Target, a bacterial Immunity protein 35 domain-containing protein: MTDLLTLAFEWRKSNGYIDKGGVIVLLDYEIQGWVDLLRNPEHWEPGCIAITEDGTLYKAIGGNSYDGADRWQILEKI

Starting design, an antibody Fv: VH: EVQLVESGGGLVQPGGSLRLSCAASGFTVSDNYIHWVRQAPGKGLEWVASILPSDGDISYADSVKGRFTISADTSKNTAYLQMNSLRAEDTAVYYCARALDIEGEVYVWFGPIGYWGQGTLVTVSS VL: DIQMTQSPSSLSASVGDRVTITCRASQSILSALAWYQQKPGKAPKLLIYSASTLQSGVPSRFSGSRSGTDFTLTISSLQPEDFATYYCQQSRSGITFGQGTKVEIK

The two are predicted to dock like this:
């Protein structure tokens, strides 16, 4: 969790996304991208983590790697 | 209006060289991924090379590495493909293309191609 | 390298038919999949990006879907202007196109 927050912040810093809101999406500790708001869980593999700029974490859960995830579940609010 | 206009195609012998140009208007090449994609007669699409001029981010397909060089001149708003050591299998229509900017989304990989030029034909034949 | 296996390579259909074209990626590409339409002598035209998002100005009879590494383009009711060649394209790691599907009038 802490390592994921650090990865997301460093990506925002390096790419000019500080104060841009949205979420950073990661899979297996690898940055996948940034999206302006959380949506379309079926576009992501189950297990993806989305992190808001305020440090709230969501996990893509349900479904399978073949169909994508069913929903984003909140994990932690910071 | 976004436009891409390729030029510089023609007939060249095997082993020869040719330089393609992609003149852009309606946007600035320095901040956009520019792609070259080719299509052999009667065949499918094949990605050749990409550049993001502001970052110097350049990529090539394995089939052209070491022979082709992509570049950009931002003062002329133009991208180039220098093709050396040409082979018969390089015969194709060459398209210049620009990535689509997806509002509200940024990925660590390339995006879709949103804009295409009309293409320029390169024929490599003895 | 990520290979895109597109099928069928060609098909014949009538106006009004439902047409389905598939692409399979050799490894996970998430949703980094686009579909293009190309008519003879013309540059490709973007139809769908991010696997299922319809590009502006594209008719709603076109749709895209994903199941794992299998991607589908569907034309719900084929129109005369839809006879063309269709390509999928991944952009997760480099850029790779499928070999194309030619849709012909029956």
């Amino acid at each position: 969790m802490t390592d994921l927050l650090t990865l997301a912040f460093e990506w925002r810093k390096s790419n000019g996304y500080i104060d841009k809101g949205g979420v950073i999406v990661l899979l297996d500790y690898e940055i996948q991208g940034w999206v302006d708001l959380l949506r379309n869980p079926e576009h992501w593999e189950p297990g993806c983590i989305a992190i808001t700029e305020d440090g709230t974490l969501y996990k893509a859960i349900g479904g399978n790697s073949y169909d994508g995830a069913d929903r984003w579940q909140i994990l932690e609010k910071i | 209006e976004v436009q891409l206009v390729e030029s510089g195609g023609g007939l060249v012998q095997p082993g020869g060289s040719l330089r393609l140009s992609c003149a852009a208007s309606g946007f600035t090449v320095s901040d956009n991924y520019i792609h070259w994609v080719r299509q052999a007669p009667g065949k499918g699409l094949e990605w050749v090379a990409s550049i993001l001029p502001s970052d110097g981010d350049i990529s090539y397909a394995d089939s052209v590495k070491g022979r082709f060089t992509i570049s950009a001149d931002t003062s002329k708003n133009t991208a180039y493909l220098q093709m050396n050591s040409l082979r018969a299998e390089d015969t194709a229509v060459y398209y210049c293309a620009r990535a689509l900017d997806i509002e509200g989304e940024v990925y660590v990989w390339f995006g879709p191609i949103g804009y295409w030029g009309q293409g320029t034909l390169v024929t490599v034949s003895s | 390298d990520i290979q895109m296996t597109q099928s069928p390579s060609s098909l014949s259909a009538s106006v009004g038919d439902r047409v389905t074209i598939t692409c399979r990626a050799s490894q996970s590409i998430l949703s980094a999949l686009a579909w293009y339409q190309q008519k003879p002598g013309k540059a490709p035209k973007l139809l769908i990006y991010s696997a299922s998002t319809l590009q502006s100005g594209v008719p709603s009879r076109f749709s895209g879907s994903r199941s794992g590494t299998d991607f589908t383009l569907t034309i719900s009711s084929l129109q005369p202007e839809d006879f063309a060649t269709y390509y999928c394209q991944q952009s997760r790691s480099g850029i790779t196109f499928g070999q194309g599907t030619k849709v012909e009038i029956k």

The site centers on the target's strand from Ile31 to Val35, together with helical Trp11, Glu42 and His43 and loop residues including Tyr17, Asp36, Arg39, Trp44 and Tyr66. Heavy-chain CDR-H3 pairs backbone to backbone with this strand, while light-chain CDR-L1 rests on target His43 and Trp44. Antibody numbering is sequential along each chain.

All structures and binding effects here are computed, not measured. Each round is compared with the working design, the best so far, which changes only where stated.

In round 1, how does heavy-chain Gly111Asn + light-chain Ser31Val change affinity? Gly111 has no steady target contact, and Ser31 packs against target His43.

Prediction: It probably raises it, and both substitutions enter the working design. Val31 still meets His43, while Asn111 stays off the target. Valine may offer the ring a better nonpolar surface, but neither substitution can be credited alone.

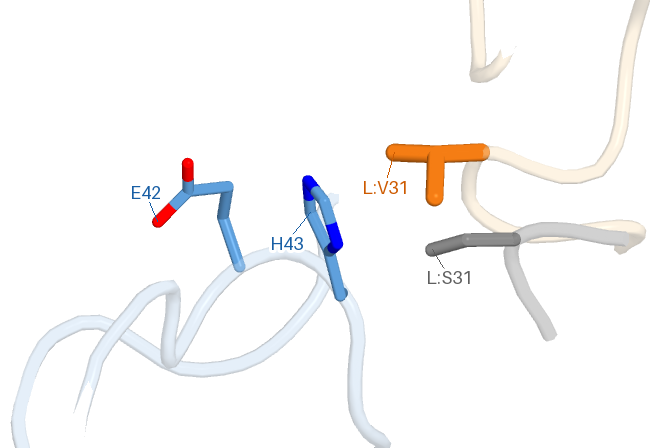
Light-chain Ser31Val beside target Glu42 and His43, with the old side chain gray, the new one orange and target residues blue. The close-ups each come from a single predicted structure, whose polar contacts are dashed; only those that persist from model to model count as bonds in the text.

Would light-chain Arg92Asn disrupt binding in round 2? This CDR-L3 arginine only grazes target Gln32.

Prediction: Yes, severely. Asn92 makes no lasting target contact. Losing so faint a touch does not explain so large a drop.

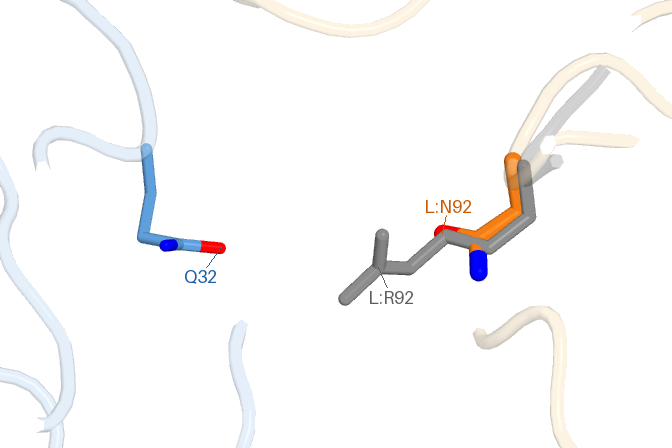
Light-chain Arg92Asn with target Gln32.

Is round 3's heavy-chain Val108Pro likely to strengthen binding? Val108 packs against target Ile31 and Gln32 and shares a backbone hydrogen bond with Gln32.

Prediction: No, it probably weakens it greatly. Pro108 still touches Gln32, but the hydrogen bond and Ile31 contact disappear, and heavy-chain Trp109 leaves target Trp44. Proline lacks a backbone NH and restricts the chain's shape, which likely spoils the strand pairing.

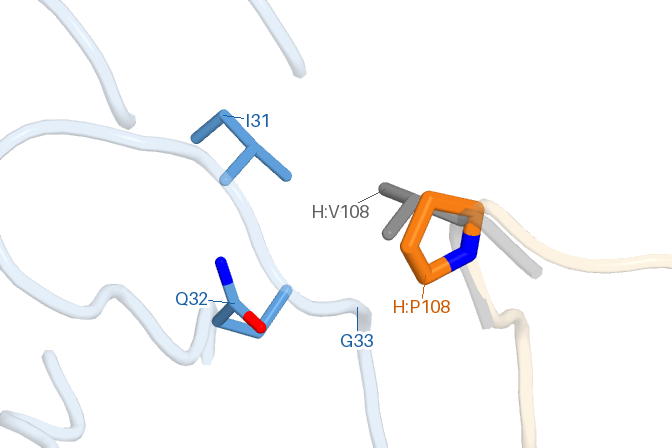
Heavy-chain Val108Pro with target Ile31, Gln32 and Gly33.

Is heavy-chain Tyr107Phe, in round 4, likely to harm binding? Tyr107 lies against target Trp44 and hydrogen-bonds to target His43.

Prediction: No, it is likely beneficial, and Phe107 joins the working design. The ring keeps Trp44 but gives up the hydrogen bond. Heavy-chain Glu105 trades its salt bridge with target Arg39 for packing on target Val35, and the heavy-chain Gly104 backbone now bonds to Arg39. Dropping the hydroxyl may let the loop settle more comfortably.

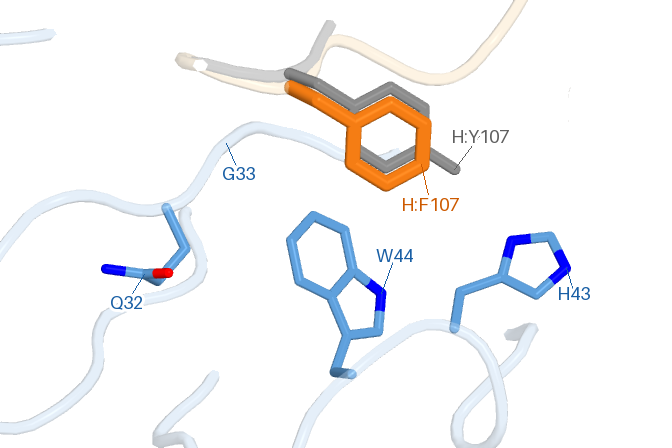
Heavy-chain Tyr107Phe with target Gln32, Gly33, His43 and Trp44.

Would heavy-chain Gly104Tyr + Trp109Gln be a gain or a loss for binding in round 5? Gly104 makes backbone hydrogen bonds to target Asp36 and Arg39, and Trp109 rests on target Trp44.

Prediction: A large loss. Tyr104 packs against both of glycine's partners but keeps only the Asp36 bond, and Gln109 has no steady target contact. The missing indole is a plausible cause, though the two effects cannot be separated.

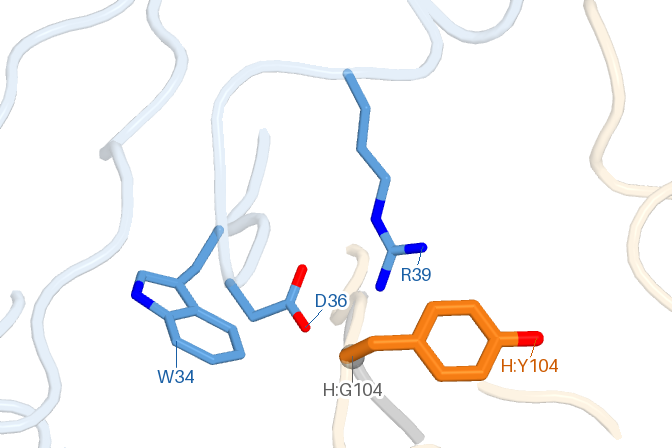
Heavy-chain Gly104Tyr with target Trp34, Asp36 and Arg39.

In round 6, what does heavy-chain Trp109Leu alone do to affinity? It replaces the same ring that meets target Trp44.

Prediction: It probably lowers it sharply. Leu109 finds no stable contact, and heavy-chain Val106 loses target Tyr17. Being hydrophobic seems insufficient here without tryptophan's reach and broad face.

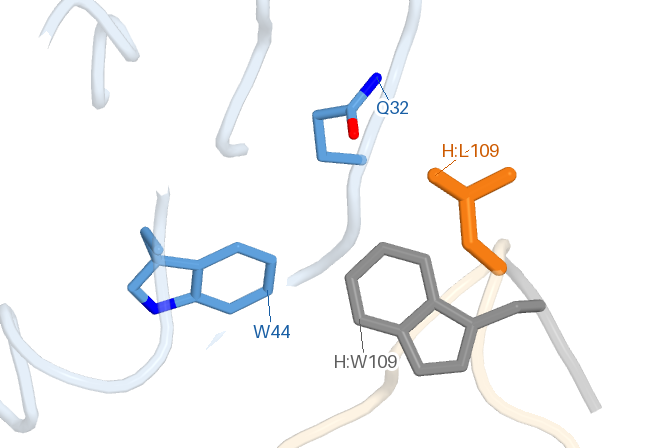
Heavy-chain Trp109Leu with target Gln32 and Trp44.

Would round 7's light-chain Leu30Gly disrupt binding? Leu30, in CDR-L1, sits against target Trp44 and Glu45.

Prediction: Yes, binding is weakened. Gly30 reaches neither, and light-chain Ser28 loses its hold on target Ser65 and Tyr66. Leucine probably both covers this surface and steadies its own loop.

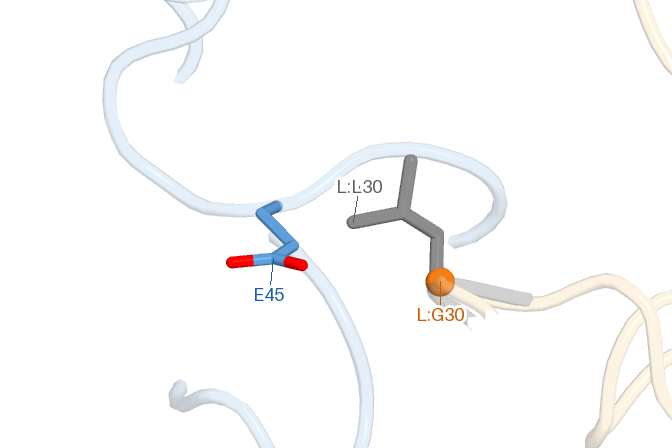
Light-chain Leu30Gly with target Glu45, the old binder laid onto the new pose.

Is heavy-chain Phe107Val likely to tighten binding in round 8? Phe107 packs against target Trp44.

Prediction: No, it probably loosens it a great deal. Val107 merely brushes target Gln32, Gly33 and Trp44, and heavy-chain Gly104 and Glu105 each lose a hydrogen bond to the target. Valine appears too short to fill the ring's space.

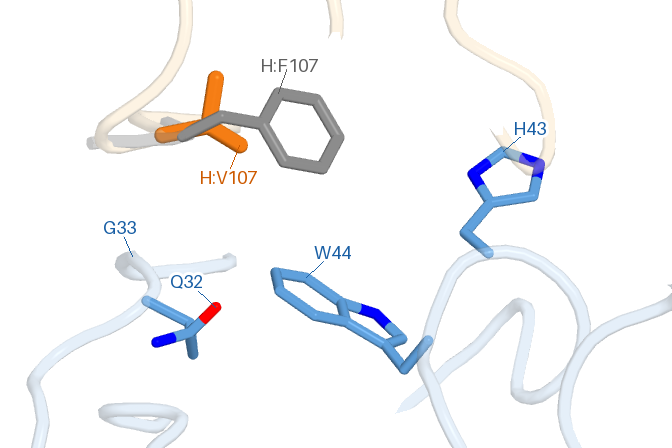
Heavy-chain Phe107Val with target Gln32, Gly33, His43 and Trp44.

In round 9, is heavy-chain Trp109Asn likely to be harmful to binding? Trp109's steady partner is still target Trp44.

Prediction: Yes, likely very harmful. Asn109 does not engage the target, and no other contact is lost. With leucine also faring poorly, this suggests a need for a large aromatic side chain.

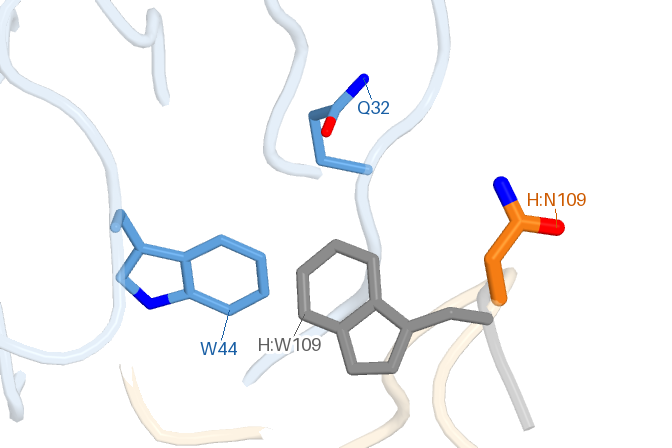
Heavy-chain Trp109Asn with target Gln32 and Trp44.

Would round 10's light-chain Ser28Phe be a gain or a loss for binding? Ser28 hydrogen-bonds to the backbone of target Ser65 and touches target Tyr66.

Prediction: A loss. Phe28 packs against target Glu45, Ser65 and Tyr66, but the hydrogen bond is gone. The added surface apparently does not repay that small polar anchor.

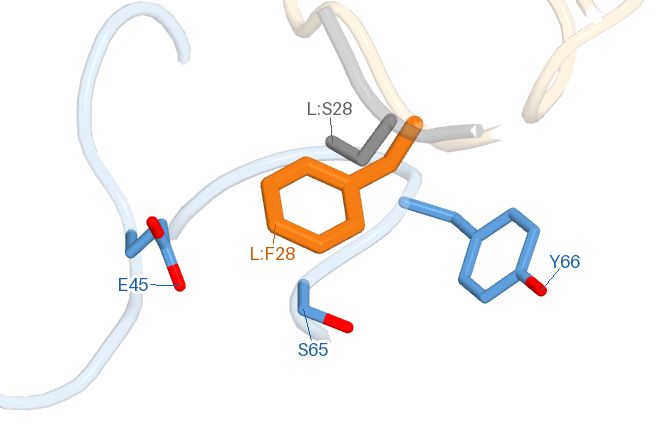
Light-chain Ser28Phe with target Glu45, Ser65 and Tyr66.

How does heavy-chain Glu103Ala change affinity in round 11? Glu103 lies at the fringe of target Arg39.

Prediction: It probably leaves it unchanged and is not kept. Ala103 has the same marginal contact, so the charge likely adds little.

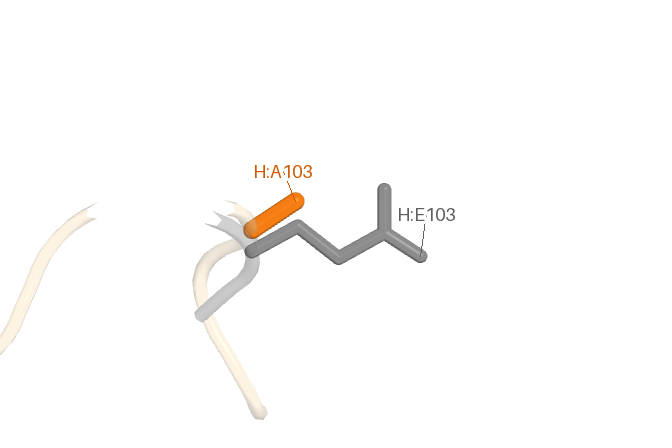
Heavy-chain Glu103Ala, with no target residue near enough to draw.

Would heavy-chain Phe107Tyr + light-chain Leu30Tyr disrupt binding in round 12? Both original residues touch target Trp44, and Leu30 also meets target Glu45.

Prediction: Yes, badly. Tyr107 keeps Trp44, but Tyr30 shifts to target Leu27, and heavy-chain Trp109 also loses Trp44. Round 4 suggests the restored hydroxyl costs something, and a bulkier residue 30 may add to that.

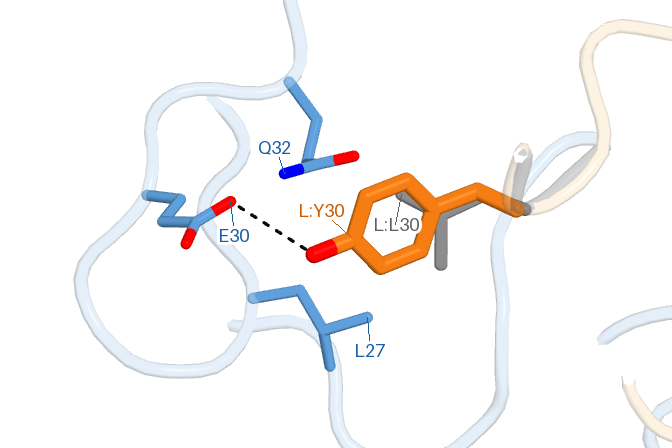
Light-chain Leu30Tyr with target Leu27, Glu30 and Gln32, the old binder laid onto the new pose.

In round 13, is light-chain Val31His likely to strengthen binding? Val31 leans on target His43.

Prediction: No, it probably weakens it. His31 keeps that contact, but heavy-chain Gly104 loses its bond to target Arg39. A larger, polar ring may sit less well here and nudge the pose.

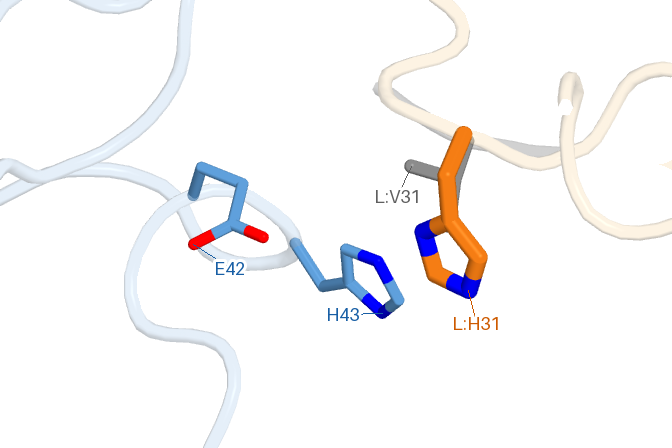
Light-chain Val31His with target Glu42 and His43.

Is round 14's heavy-chain Val108Thr likely to hurt binding? Val108 contacts target Ile31 and Gln32, pairing with the latter's backbone.

Prediction: No, it is likely neutral, and valine stays. Thr108 preserves all of this and adds a hydrogen bond to the Gln32 backbone. Its shape resembles valine's, and the new bond may only offset the cost of taking a hydroxyl out of water.

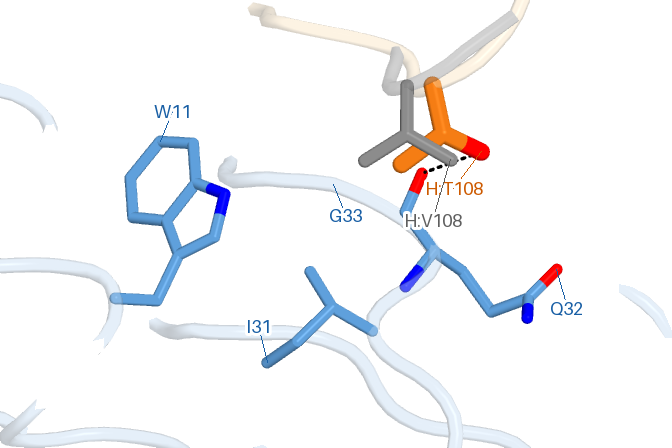
Heavy-chain Val108Thr with target Trp11, Ile31, Gln32 and Gly33.

Would binding gain or lose from heavy-chain Glu105Ile + light-chain Leu30Trp in round 15? Glu105 packs on target Val35 and hydrogen-bonds to target Asn40 and His43. Leu30 covers target Trp44 and Glu45.

Prediction: It would lose heavily. Ile105 packs against target Arg39 and forfeits both bonds. Trp30 spreads over target Leu27, Gln32, Trp44, Glu45 and Cys48, but heavy-chain Trp109 and light-chain Ser28 lose their contacts. Lost polar bonds, crowding or both could be responsible.

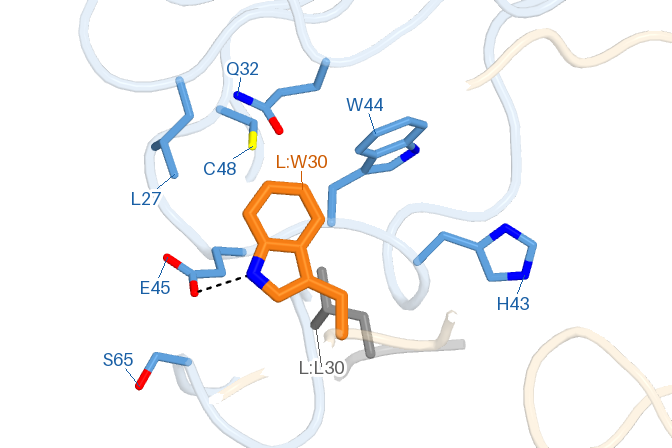
Light-chain Leu30Trp with target Leu27, Gln32, His43, Trp44, Glu45, Cys48 and Ser65.

In round 16, how does heavy-chain Gly104Asp + Val108Leu affect affinity? Gly104's backbone bonds to target Asp36 and Arg39, while Val108 meets target Ile31 and Gln32.

Prediction: It probably stays about the same, and neither substitution is kept. Asp104 forms a salt bridge with Arg39 but sits near the like charge of Asp36. Leu108 keeps the backbone pairing yet loses Ile31, and heavy-chain Trp109 slips off target Trp44. Gains and costs may cancel.

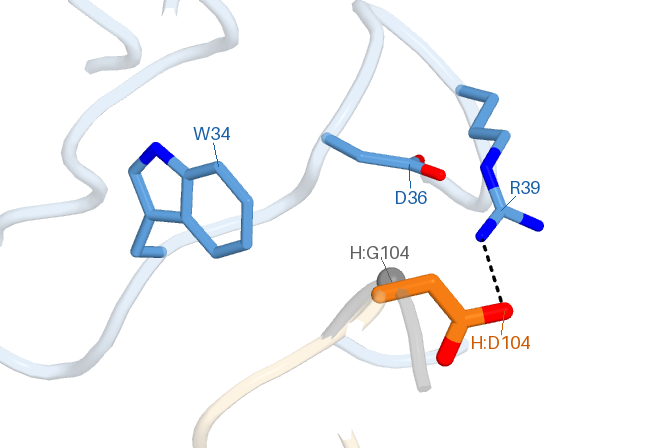
Heavy-chain Gly104Asp with target Trp34, Asp36 and Arg39.

Would round 17's heavy-chain Gly104Gln + light-chain Leu30Met disrupt binding? Gly104 bonds to target Asp36 and Arg39, and Leu30 packs against target Trp44 and Glu45.

Prediction: Yes, severely. Met30 keeps leucine's partners, and Gln104 touches both of glycine's but loses the Arg39 bond. Heavy-chain Trp109 leaves Trp44, and light-chain Ser28 loses its bond to target Ser65. Either longer side chain might displace its neighbors.

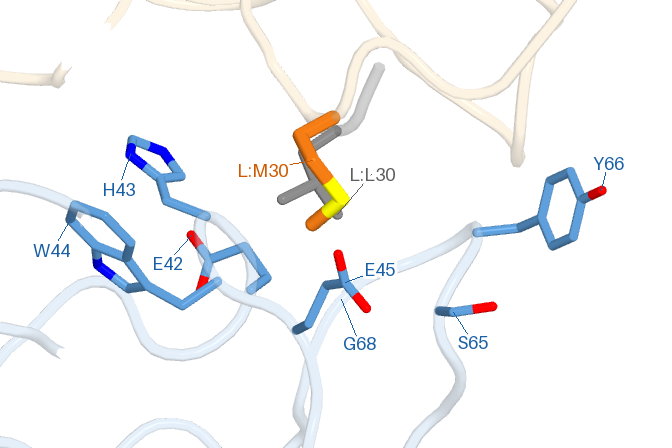
Light-chain Leu30Met with target Glu42, His43, Trp44, Glu45, Ser65, Tyr66 and Gly68.

In round 18, is heavy-chain Ala99Asp + Phe110Gly likely to strengthen binding? Both positions lie in CDR-H3 without steady target contact.

Prediction: Yes, likely, and both enter the working design. Neither new residue engages the target, but heavy-chain Trp109 now packs against target Gln32 as well as Trp44. The pair may act indirectly, through the loop's shape.

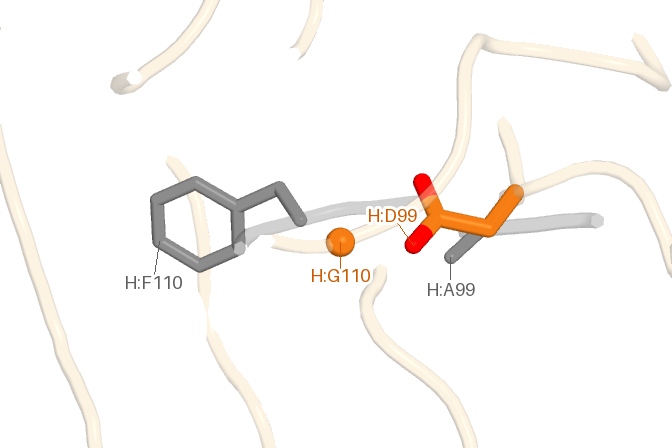
Heavy-chain Ala99Asp + Phe110Gly, with no target residue near enough to draw.

The best design overall carries heavy-chain Ala99Asp + Tyr107Phe + Phe110Gly + Gly111Asn and light-chain Ser31Val. It is predicted to bind far better than the start, with a confidently modelled interface.

Final design: VH: EVQLVESGGGLVQPGGSLRLSCAASGFTVSDNYIHWVRQAPGKGLEWVASILPSDGDISYADSVKGRFTISADTSKNTAYLQMNSLRAEDTAVYYCARDLDIEGEVFVWGNPIGYWGQGTLVTVSS VL: DIQMTQSPSSLSASVGDRVTITCRASQSILVALAWYQQKPGKAPKLLIYSASTLQSGVPSRFSGSRSGTDFTLTISSLQPEDFATYYCQQSRSGITFGQGTKVEIK

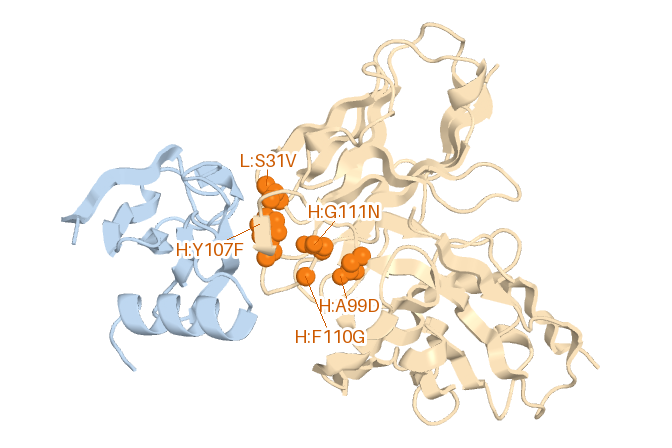
The whole final complex, with the target pale blue, the binder pale orange and side chains that differ from the start as orange spheres.

What does this target want from a binder? The predictions favor a CDR-H3 whose heavy-chain positions 104, 106 and 108 pair with the backbone of target Asp36, Trp34 and Gln32. Heavy-chain Val106, never varied, also packs against target Trp11 and Tyr17, and position 108 accepts valine or threonine. Target Trp44 is best served by heavy-chain Phe107 and Trp109 together with light-chain Leu30.

Around this core, the models favor light-chain Ser28 for its hydrogen bond, compact Val31 against target His43, and Arg92 for reasons that remain unclear. Heavy-chain Gly104 and Glu105 are worth retaining, though they were changed only alongside other positions. The predictions argue against proline at heavy-chain 108, smaller nonaromatic residues at heavy-chain 107 or 109, glycine at light-chain 30, and larger rings at light-chain 28 or 31. Aromatics at light-chain 30 also fared poorly, although only in paired substitutions.